Interviewer: A phenylalanine on a strand stands out in this site on the YokE-like PH domain-containing protein from Bacillaceae. The target sequence is: MKAIYSQPYLIVNREIINNEQIYLQSEKYIFLFVDQIITSKDKFNIEEVLDLSYKLLSTNYCLLYLHTNQGIFTYKVESPPDKFIEEFVKLKRTY

The starting antibody Fv is: VH: EVQLVESGGGLVQPGGSLRLSCAASGFDEHVLKFHWVRQAPGKGLEWVASINDDTDSPSYADSVKGRFTISADTSKNTAYLQMNSLRAEDTAVYYCAREVFFDYPDSTKDDDKTFYWGQGTLVTVSS VL: DIQMTQSPSSLSASVGDRVTITCRASQSILNDLAWYQQKPGKAPKLLIYSGTKTQSGVPSRFSGSRSGTDFTLTISSLQPEDFATYYCQQHGSTPYTFGQGTKVEIK

Here is the predicted structure of the unmutated complex.
Amino acid sequence: MKAIYSQPYLIVNREIINNEQIYLQSEKYIFLFVDQIITSKDKFNIEEVLDLSYKLLSTNYCLLYLHTNQGIFTYKVESPPDKFIEEFVKLKRTY
Amino acid sequence: EVQLVESGGGLVQPGGSLRLSCAASGFDEHVLKFHWVRQAPGKGLEWVASINDDTDSPSYADSVKGRFTISADTSKNTAYLQMNSLRAEDTAVYYCAREVFFDYPDSTKDDDKTFYWGQGTLVTVSS
Amino acid sequence: DIQMTQSPSSLSASVGDRVTITCRASQSILNDLAWYQQKPGKAPKLLIYSGTKTQSGVPSRFSGSRSGTDFTLTISSLQPEDFATYYCQQHGSTPYTFGQGTKVEIK
């Protein structure tokens, strides 16, 4: 099965190493399929995701919001996810 | 089935340029990135660059930043590595690798990436 | 940058032996680790993905395991065709990094 689009995002983990708080980031993906959105944290039927929006926090990253019938799910992305949102909008119009 | 074919390697003098190509085909999986990985004679593997298919966002190893440029033509499923200002230490076999995402059923959400590799193309930088 | 410390750098073993190779990541990489086999003059071949999962077509004698930042490749009964150099690779964050390799030789 192929995704329509794969949006990279960052998982941020805090760890304590030698009594120091270290922030670690790993790249994961939000996959847009015809019938669902799958991330490393969550899985949504496409009908559950009502809208996508983002907030620019700096020149280097944004918060991407998935507005769902179960609440808002937030993902850190490195740049405005315009292509992902465009593909989502296209898909919703065919529903 | 899956094929990755590198080309463009050869002998070049220090300060010269080469452009490598990687033609990929035959994937059933969702493609994520192209990678270039090199191996100097008798040495281990070193990641050089990657480019994301969907976002078109490149990344580079510090050793090649400013000298190498990765690009992709997604309509042809082909990646390129433009190598400028070549140095003797750039001598290596250059492999193309294709990062893909495995689909359900045996995957966890975190763990599904896999990689296909080409056979490599030799780049020799020597005066 | 994430350093991958692979051990041993080489080992000698007989056909039928159980072989264990380890990689330690300098920080957490979740399950974003692959194991490769490379024979002389050939491209690396993926054996294990996601730390513990065996790639299609790889013999069942190969297995991967994880304990925190320590990853282990195990060959349960070494075969003549397993004579090769093995590498681990983290792909959780750029730059992606490899262990220095483990050369497995026949005793």

How should we read the comparisons?

Designer: Structures and effects alike come from computation, not experiment. Each design is compared with the reference, the best so far. Binder residues carry HC or LC, for heavy or light chain, and are numbered sequentially along each chain. Unmarked residues, like that phenylalanine, Phe31, belong to the target.

Interviewer: What does HC Leu32Tyr do in CDR-H1?

Designer: It is inferior by the score. The leucine rests against Tyr29 and Phe31. With tyrosine, the complex cannot be placed reliably, so poor accommodation of the larger ring is only a guess.

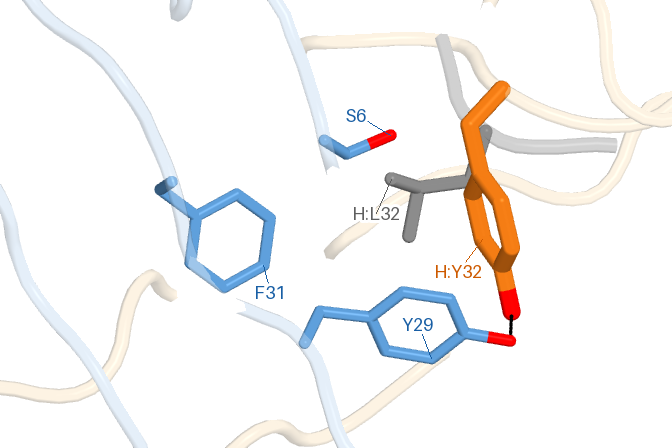
HC Leu32Tyr near Ser6, Tyr29 and Phe31, with the old side chain gray, the new one orange and target residues blue. Dashes in these pictures mark polar contacts in a single prediction; the text counts only contacts that most of the models share.

Interviewer: And LC Gly92Arg, in CDR-L3?

Designer: Predicted binding is about the same. Glycine makes a backbone hydrogen bond with Glu27; arginine instead bonds to Ser26 and the Gln25 backbone. LC Arg66 gains a salt bridge to Glu15 while LC Asp32 loses its own to Lys28, so the exchanges seem to cancel.

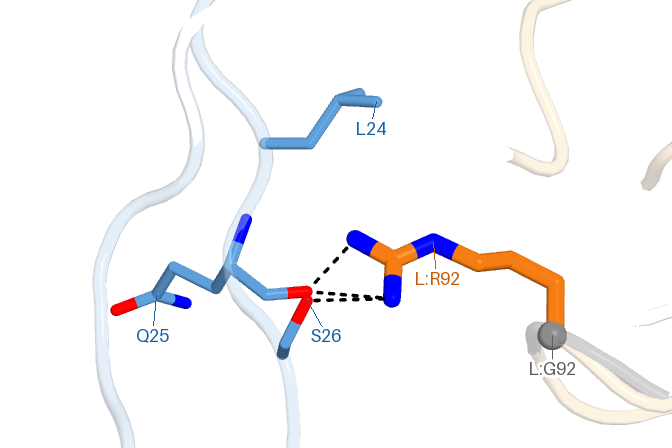
LC Gly92Arg with Leu24, Gln25 and Ser26, the old binder overlaid on the new pose.

Interviewer: What about LC Ser28Ala, in CDR-L1?

Designer: The modelled interface is essentially unchanged. The serine's hydrogen bond to Glu15 goes, and alanine only grazes Glu15 and Leu24. That bond apparently contributes little.

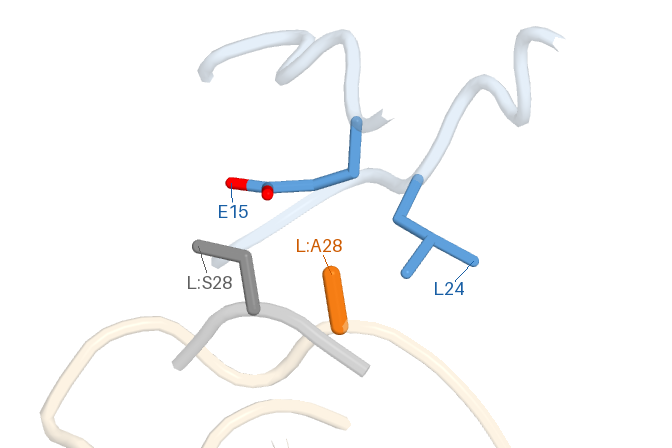
LC Ser28Ala beside Glu15 and Leu24.

Interviewer: How does HC Phe101Val fare in CDR-H3?

Designer: It is predicted to bind far more tightly and becomes the reference. Both side chains touch Phe31. HC His30 and HC Leu32 lose contact with that ring, but HC His30 now reaches Tyr5, HC Tyr104 meets Ala3 and HC Pro105 meets Ile38. The smaller residue probably lets the loop settle against the target.

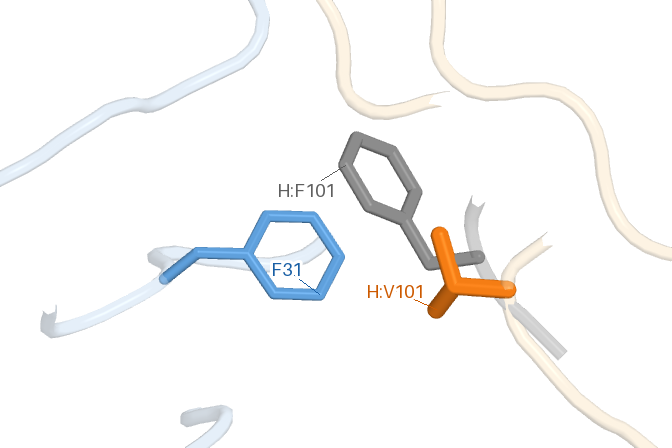
HC Phe101Val next to Phe31.

Interviewer: With that valine in place, what comes of HC His30Val?

Designer: The modelled interface deteriorates sharply. Histidine hydrogen-bonds to Ser6 and the Ala3 backbone while lying against Ala3, Tyr5 and Ser6. Valine's side chain cannot make such bonds and touches Met1 and Phe31 instead. The pose shifts, and HC Tyr104 loses its hold on Ala3.

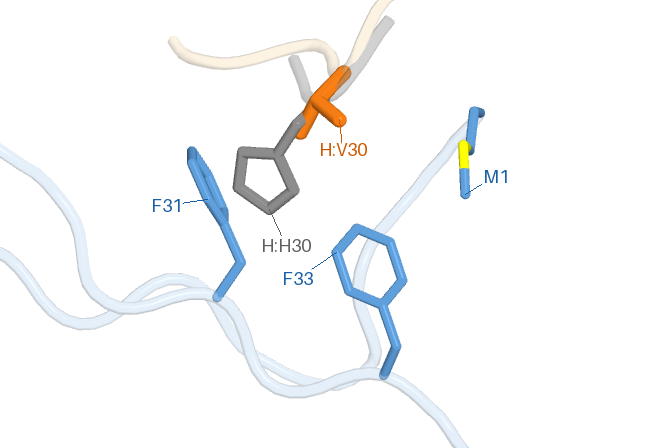
HC His30Val with Met1, Phe31 and Phe33, the old binder overlaid on the new pose.

Interviewer: Over in CDR-H2, what of HC Asp54Tyr?

Designer: It is roughly level by the score. Tyrosine gives up the aspartate's hydrogen bonds to Ser6 but keeps the backbone bond to Tyr5 and lies against both residues. That packing, with a new bond from HC Asn52 to Tyr29, may compensate.

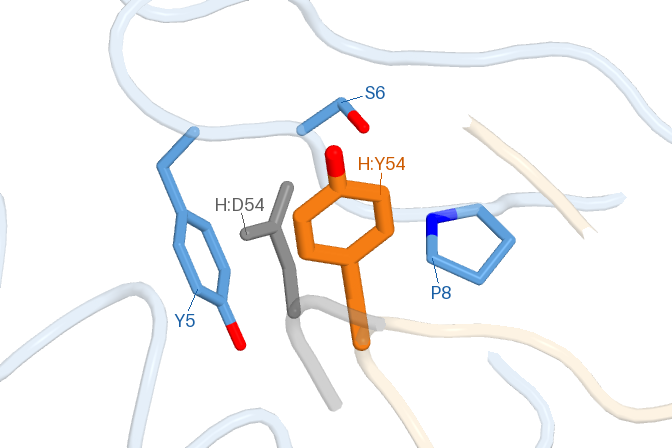
HC Asp54Tyr alongside Tyr5, Ser6 and Pro8.

Interviewer: What happens with HC Leu32Gln?

Designer: This substitution is predicted to weaken binding. Glutamine keeps the Tyr29 contact and adds a hydrogen bond to Ser6, but HC Tyr104 lets go of Ala3 and Phe31, and HC Glu99 comes near the like-charged Glu27. Given the tyrosine result too, a moderately sized, nonpolar residue seems best suited here.

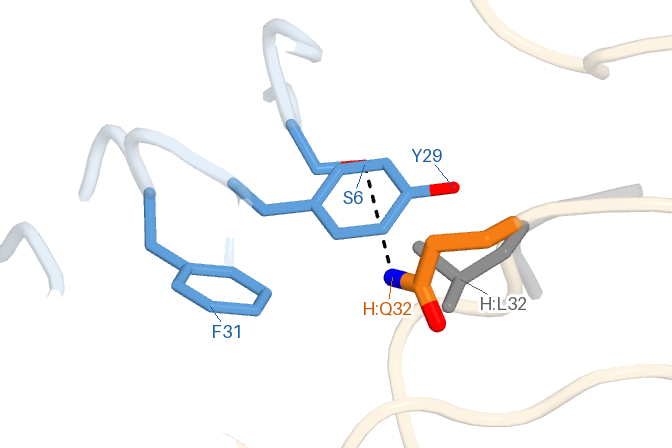
HC Leu32Gln among Ser6, Tyr29 and Phe31.

Interviewer: And HC His30Asn?

Designer: It is predicted to bind much more weakly. Asparagine preserves the hydrogen bonds to Ala3 and Ser6 but not the ring's packing. HC Asp54 also loses a bond to Ser6, and HC Tyr104 again leaves Ala3. I infer that histidine serves by combining polar atoms with a flat surface, which neither replacement does as well.

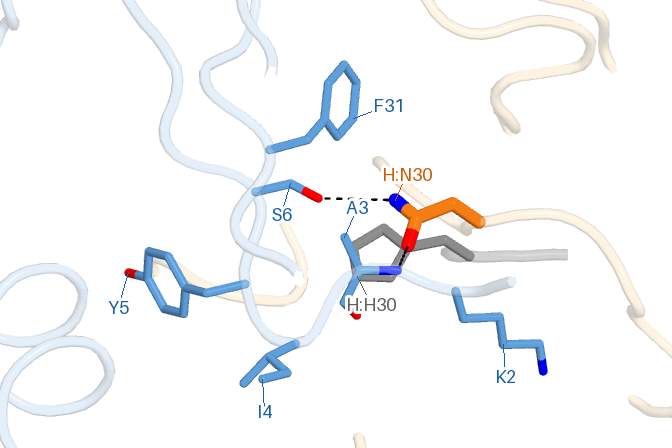
HC His30Asn with target residues Lys2 through Ser6, and Phe31.

Interviewer: What does HC Asp110Arg bring to CDR-H3?

Designer: The design is far inferior by the score. Aspartate lies against Lys28 and forms a salt bridge with it. Arginine instead contacts Ile38 and bonds to the Thr39 backbone, which apparently cannot make up for losing the charge pair.

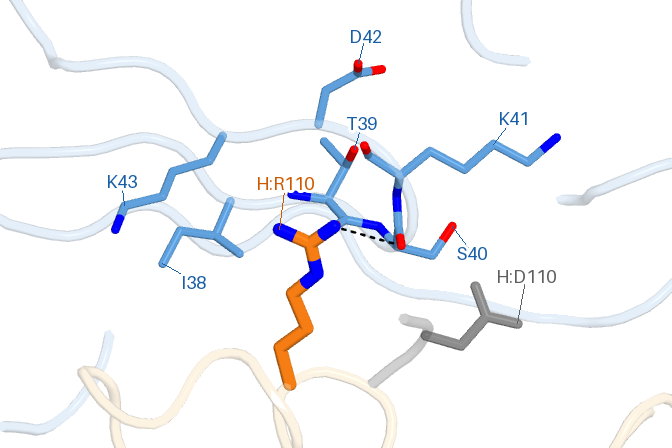
HC Asp110Arg with Ile38 through Lys43, the old binder overlaid on the new pose.

Interviewer: How about HC Val101Met?

Designer: The modelled interface deteriorates. Methionine still touches Phe31, but HC Asp111 no longer does, and HC His30 loses Tyr5. Since valine also outperforms phenylalanine, compactness looks like the useful property.

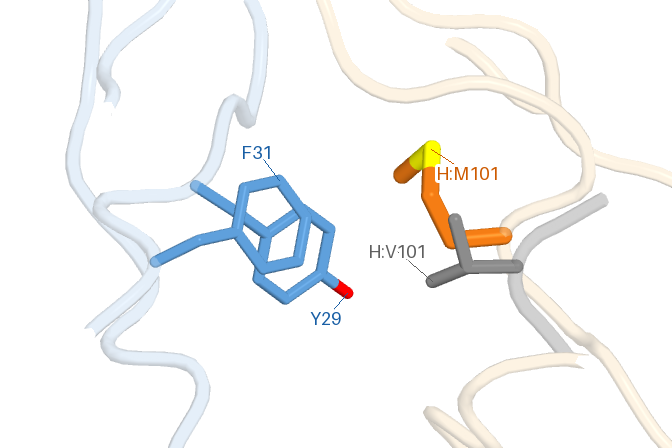
HC Val101Met near Tyr29 and Phe31.

Interviewer: Where does HC Asp54Leu land?

Designer: It is inferior by the score. Leucine stays against Tyr5 and gains a backbone bond to Lys83, but loses the hydrogen bonds to both Tyr5 and Ser6. Aspartate and tyrosine each keep the Tyr5 backbone bond and some contact with Ser6, which may be what matters.

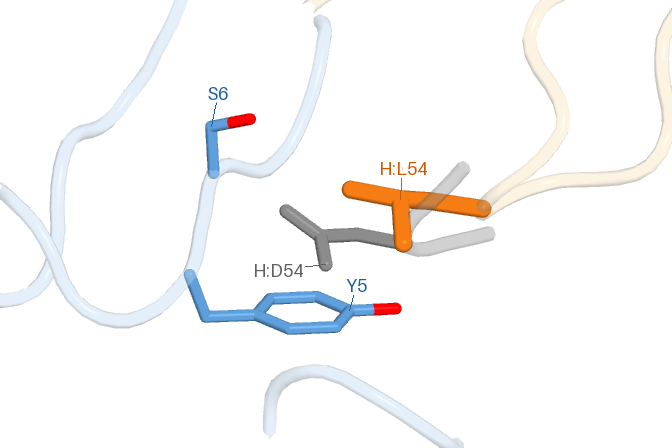
HC Asp54Leu beside Tyr5 and Ser6.

Interviewer: What is the effect of HC Tyr104Gln?

Designer: It is predicted to weaken binding greatly. Tyrosine nestles against Ala3, Phe31 and Phe33 and hydrogen-bonds to the Ala3 backbone. Glutamine keeps no lasting contact, and HC Pro105 comes away from Thr39 and Ser40. The aromatic ring probably anchors this stretch of the loop.

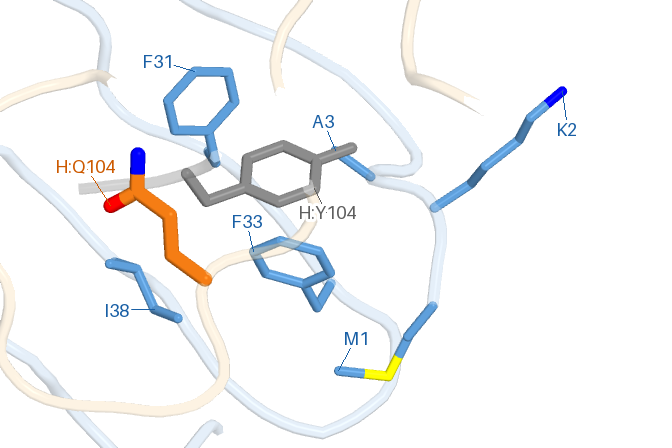
HC Tyr104Gln with Met1, Lys2, Ala3, Phe31, Phe33 and Ile38.

Interviewer: And HC Ser107Gly, further along that loop?

Designer: The modelled interface improves, and this design becomes the reference. Serine has no persistent target contact, whereas glycine's backbone hydrogen-bonds to that of Thr39. HC Asp110 gains a bond to Ser40, and HC Leu32 returns to Phe31. Glycine permits backbone angles that other residues disfavor, which may help the loop approach.

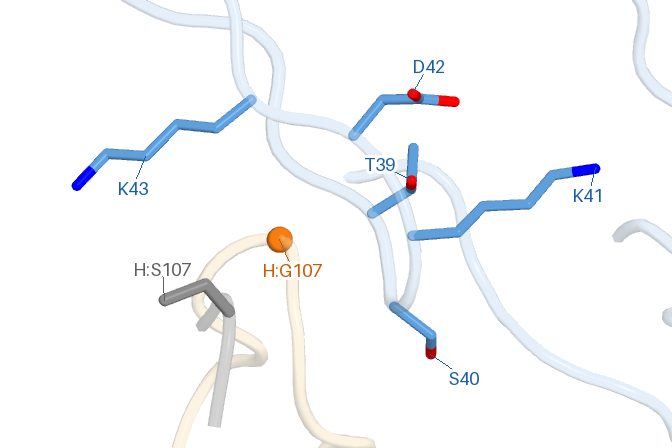
HC Ser107Gly beside the target stretch from Thr39 to Lys43.

Interviewer: What follows from adding HC Thr108Gly next door?

Designer: Predicted binding hardly moves, so the threonine stays. Either residue bonds backbone to backbone with Ser40, which needs no particular side chain. HC Asp106 gains a salt bridge to Lys43, while HC Asp110 loses its packing against Lys28.

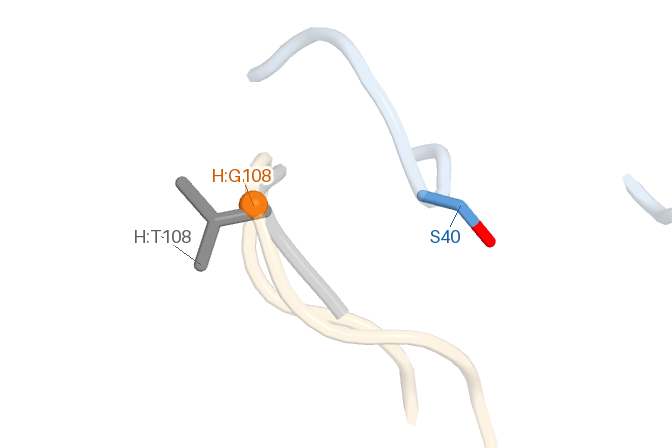
HC Thr108Gly next to Ser40.

Interviewer: What about HC Lys109Tyr?

Designer: This one is predicted to bind far more weakly. Lysine just brushes Ser40, while tyrosine contacts Phe31, Ile38, Thr39 and Ser40 and bonds to the Tyr29 backbone. However, HC Tyr104 loses its Ala3 bond and Lys2 contact, and HC Leu32 loses Phe31. The new ring seems to displace more valuable interactions than it makes.

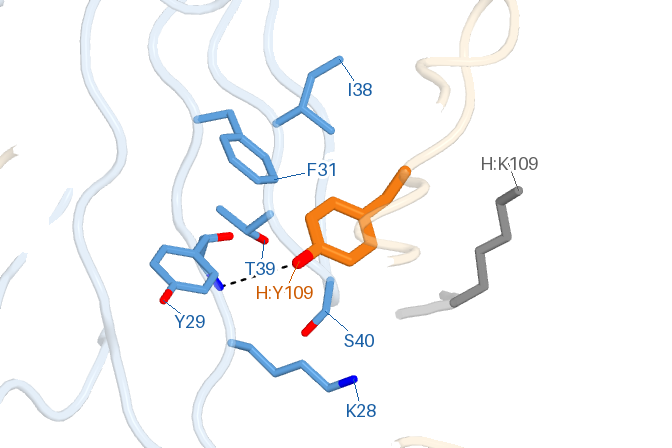
HC Lys109Tyr with Lys28, Tyr29, Phe31 and Ile38 through Ser40, the old binder overlaid on the new pose.

Interviewer: And HC Phe115Ala, at the base of CDR-H3?

Designer: It is markedly inferior by the score. The phenylalanine has no lasting target contact, yet with alanine no dependable pose emerges. Interface contacts do not explain this; the ring may support the loop or the pairing of the chains.

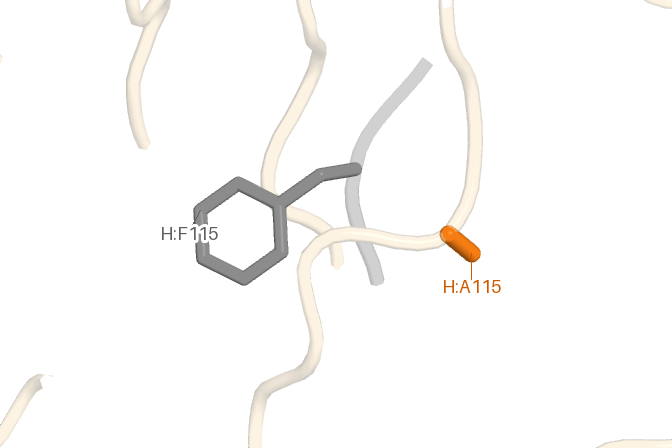
HC Phe115Ala, with no target residue close enough to draw.

Interviewer: Which design is best overall?

Designer: HC Phe101Val + HC Ser107Gly. It is far superior to the start by the score, with moderate confidence in the predicted interface. Its sequence is: VH: EVQLVESGGGLVQPGGSLRLSCAASGFDEHVLKFHWVRQAPGKGLEWVASINDDTDSPSYADSVKGRFTISADTSKNTAYLQMNSLRAEDTAVYYCAREVVFDYPDGTKDDDKTFYWGQGTLVTVSS VL: DIQMTQSPSSLSASVGDRVTITCRASQSILNDLAWYQQKPGKAPKLLIYSGTKTQSGVPSRFSGSRSGTDFTLTISSLQPEDFATYYCQQHGSTPYTFGQGTKVEIK

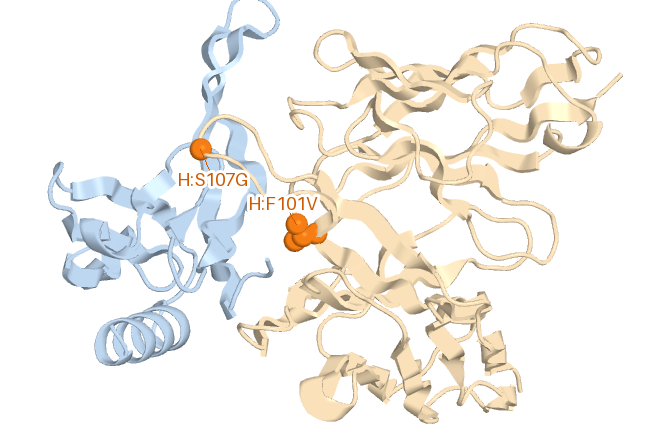
The final complex, target pale blue and binder pale orange, with side chains that differ from the start as orange spheres.

Interviewer: So what does this target want from a binder?

Designer: The predictions favor a close fit around Phe31 and the target's N-terminal residues. That means an aromatic HC Tyr104 across Ala3, Phe31 and Phe33, a compact HC Val101, and a nonpolar HC Leu32 by Tyr29. HC His30 supplies both packing and hydrogen bonds at Ala3 and Ser6, while aspartate or tyrosine at HC 54 keeps the backbone bond to Tyr5. They also favor an acidic HC Asp110 facing Lys28, and HC Gly107 for backbone pairing with Thr39. LC 28, LC 92 and HC 108 tolerate the substitutions tried.

They disfavor extra bulk near Phe31, a positive charge at HC 110, and stripping the ring from HC Phe115. Above all, avoid adding contacts at the expense of HC Tyr104, whose grip on Ala3 disappears in several designs predicted to bind more weakly.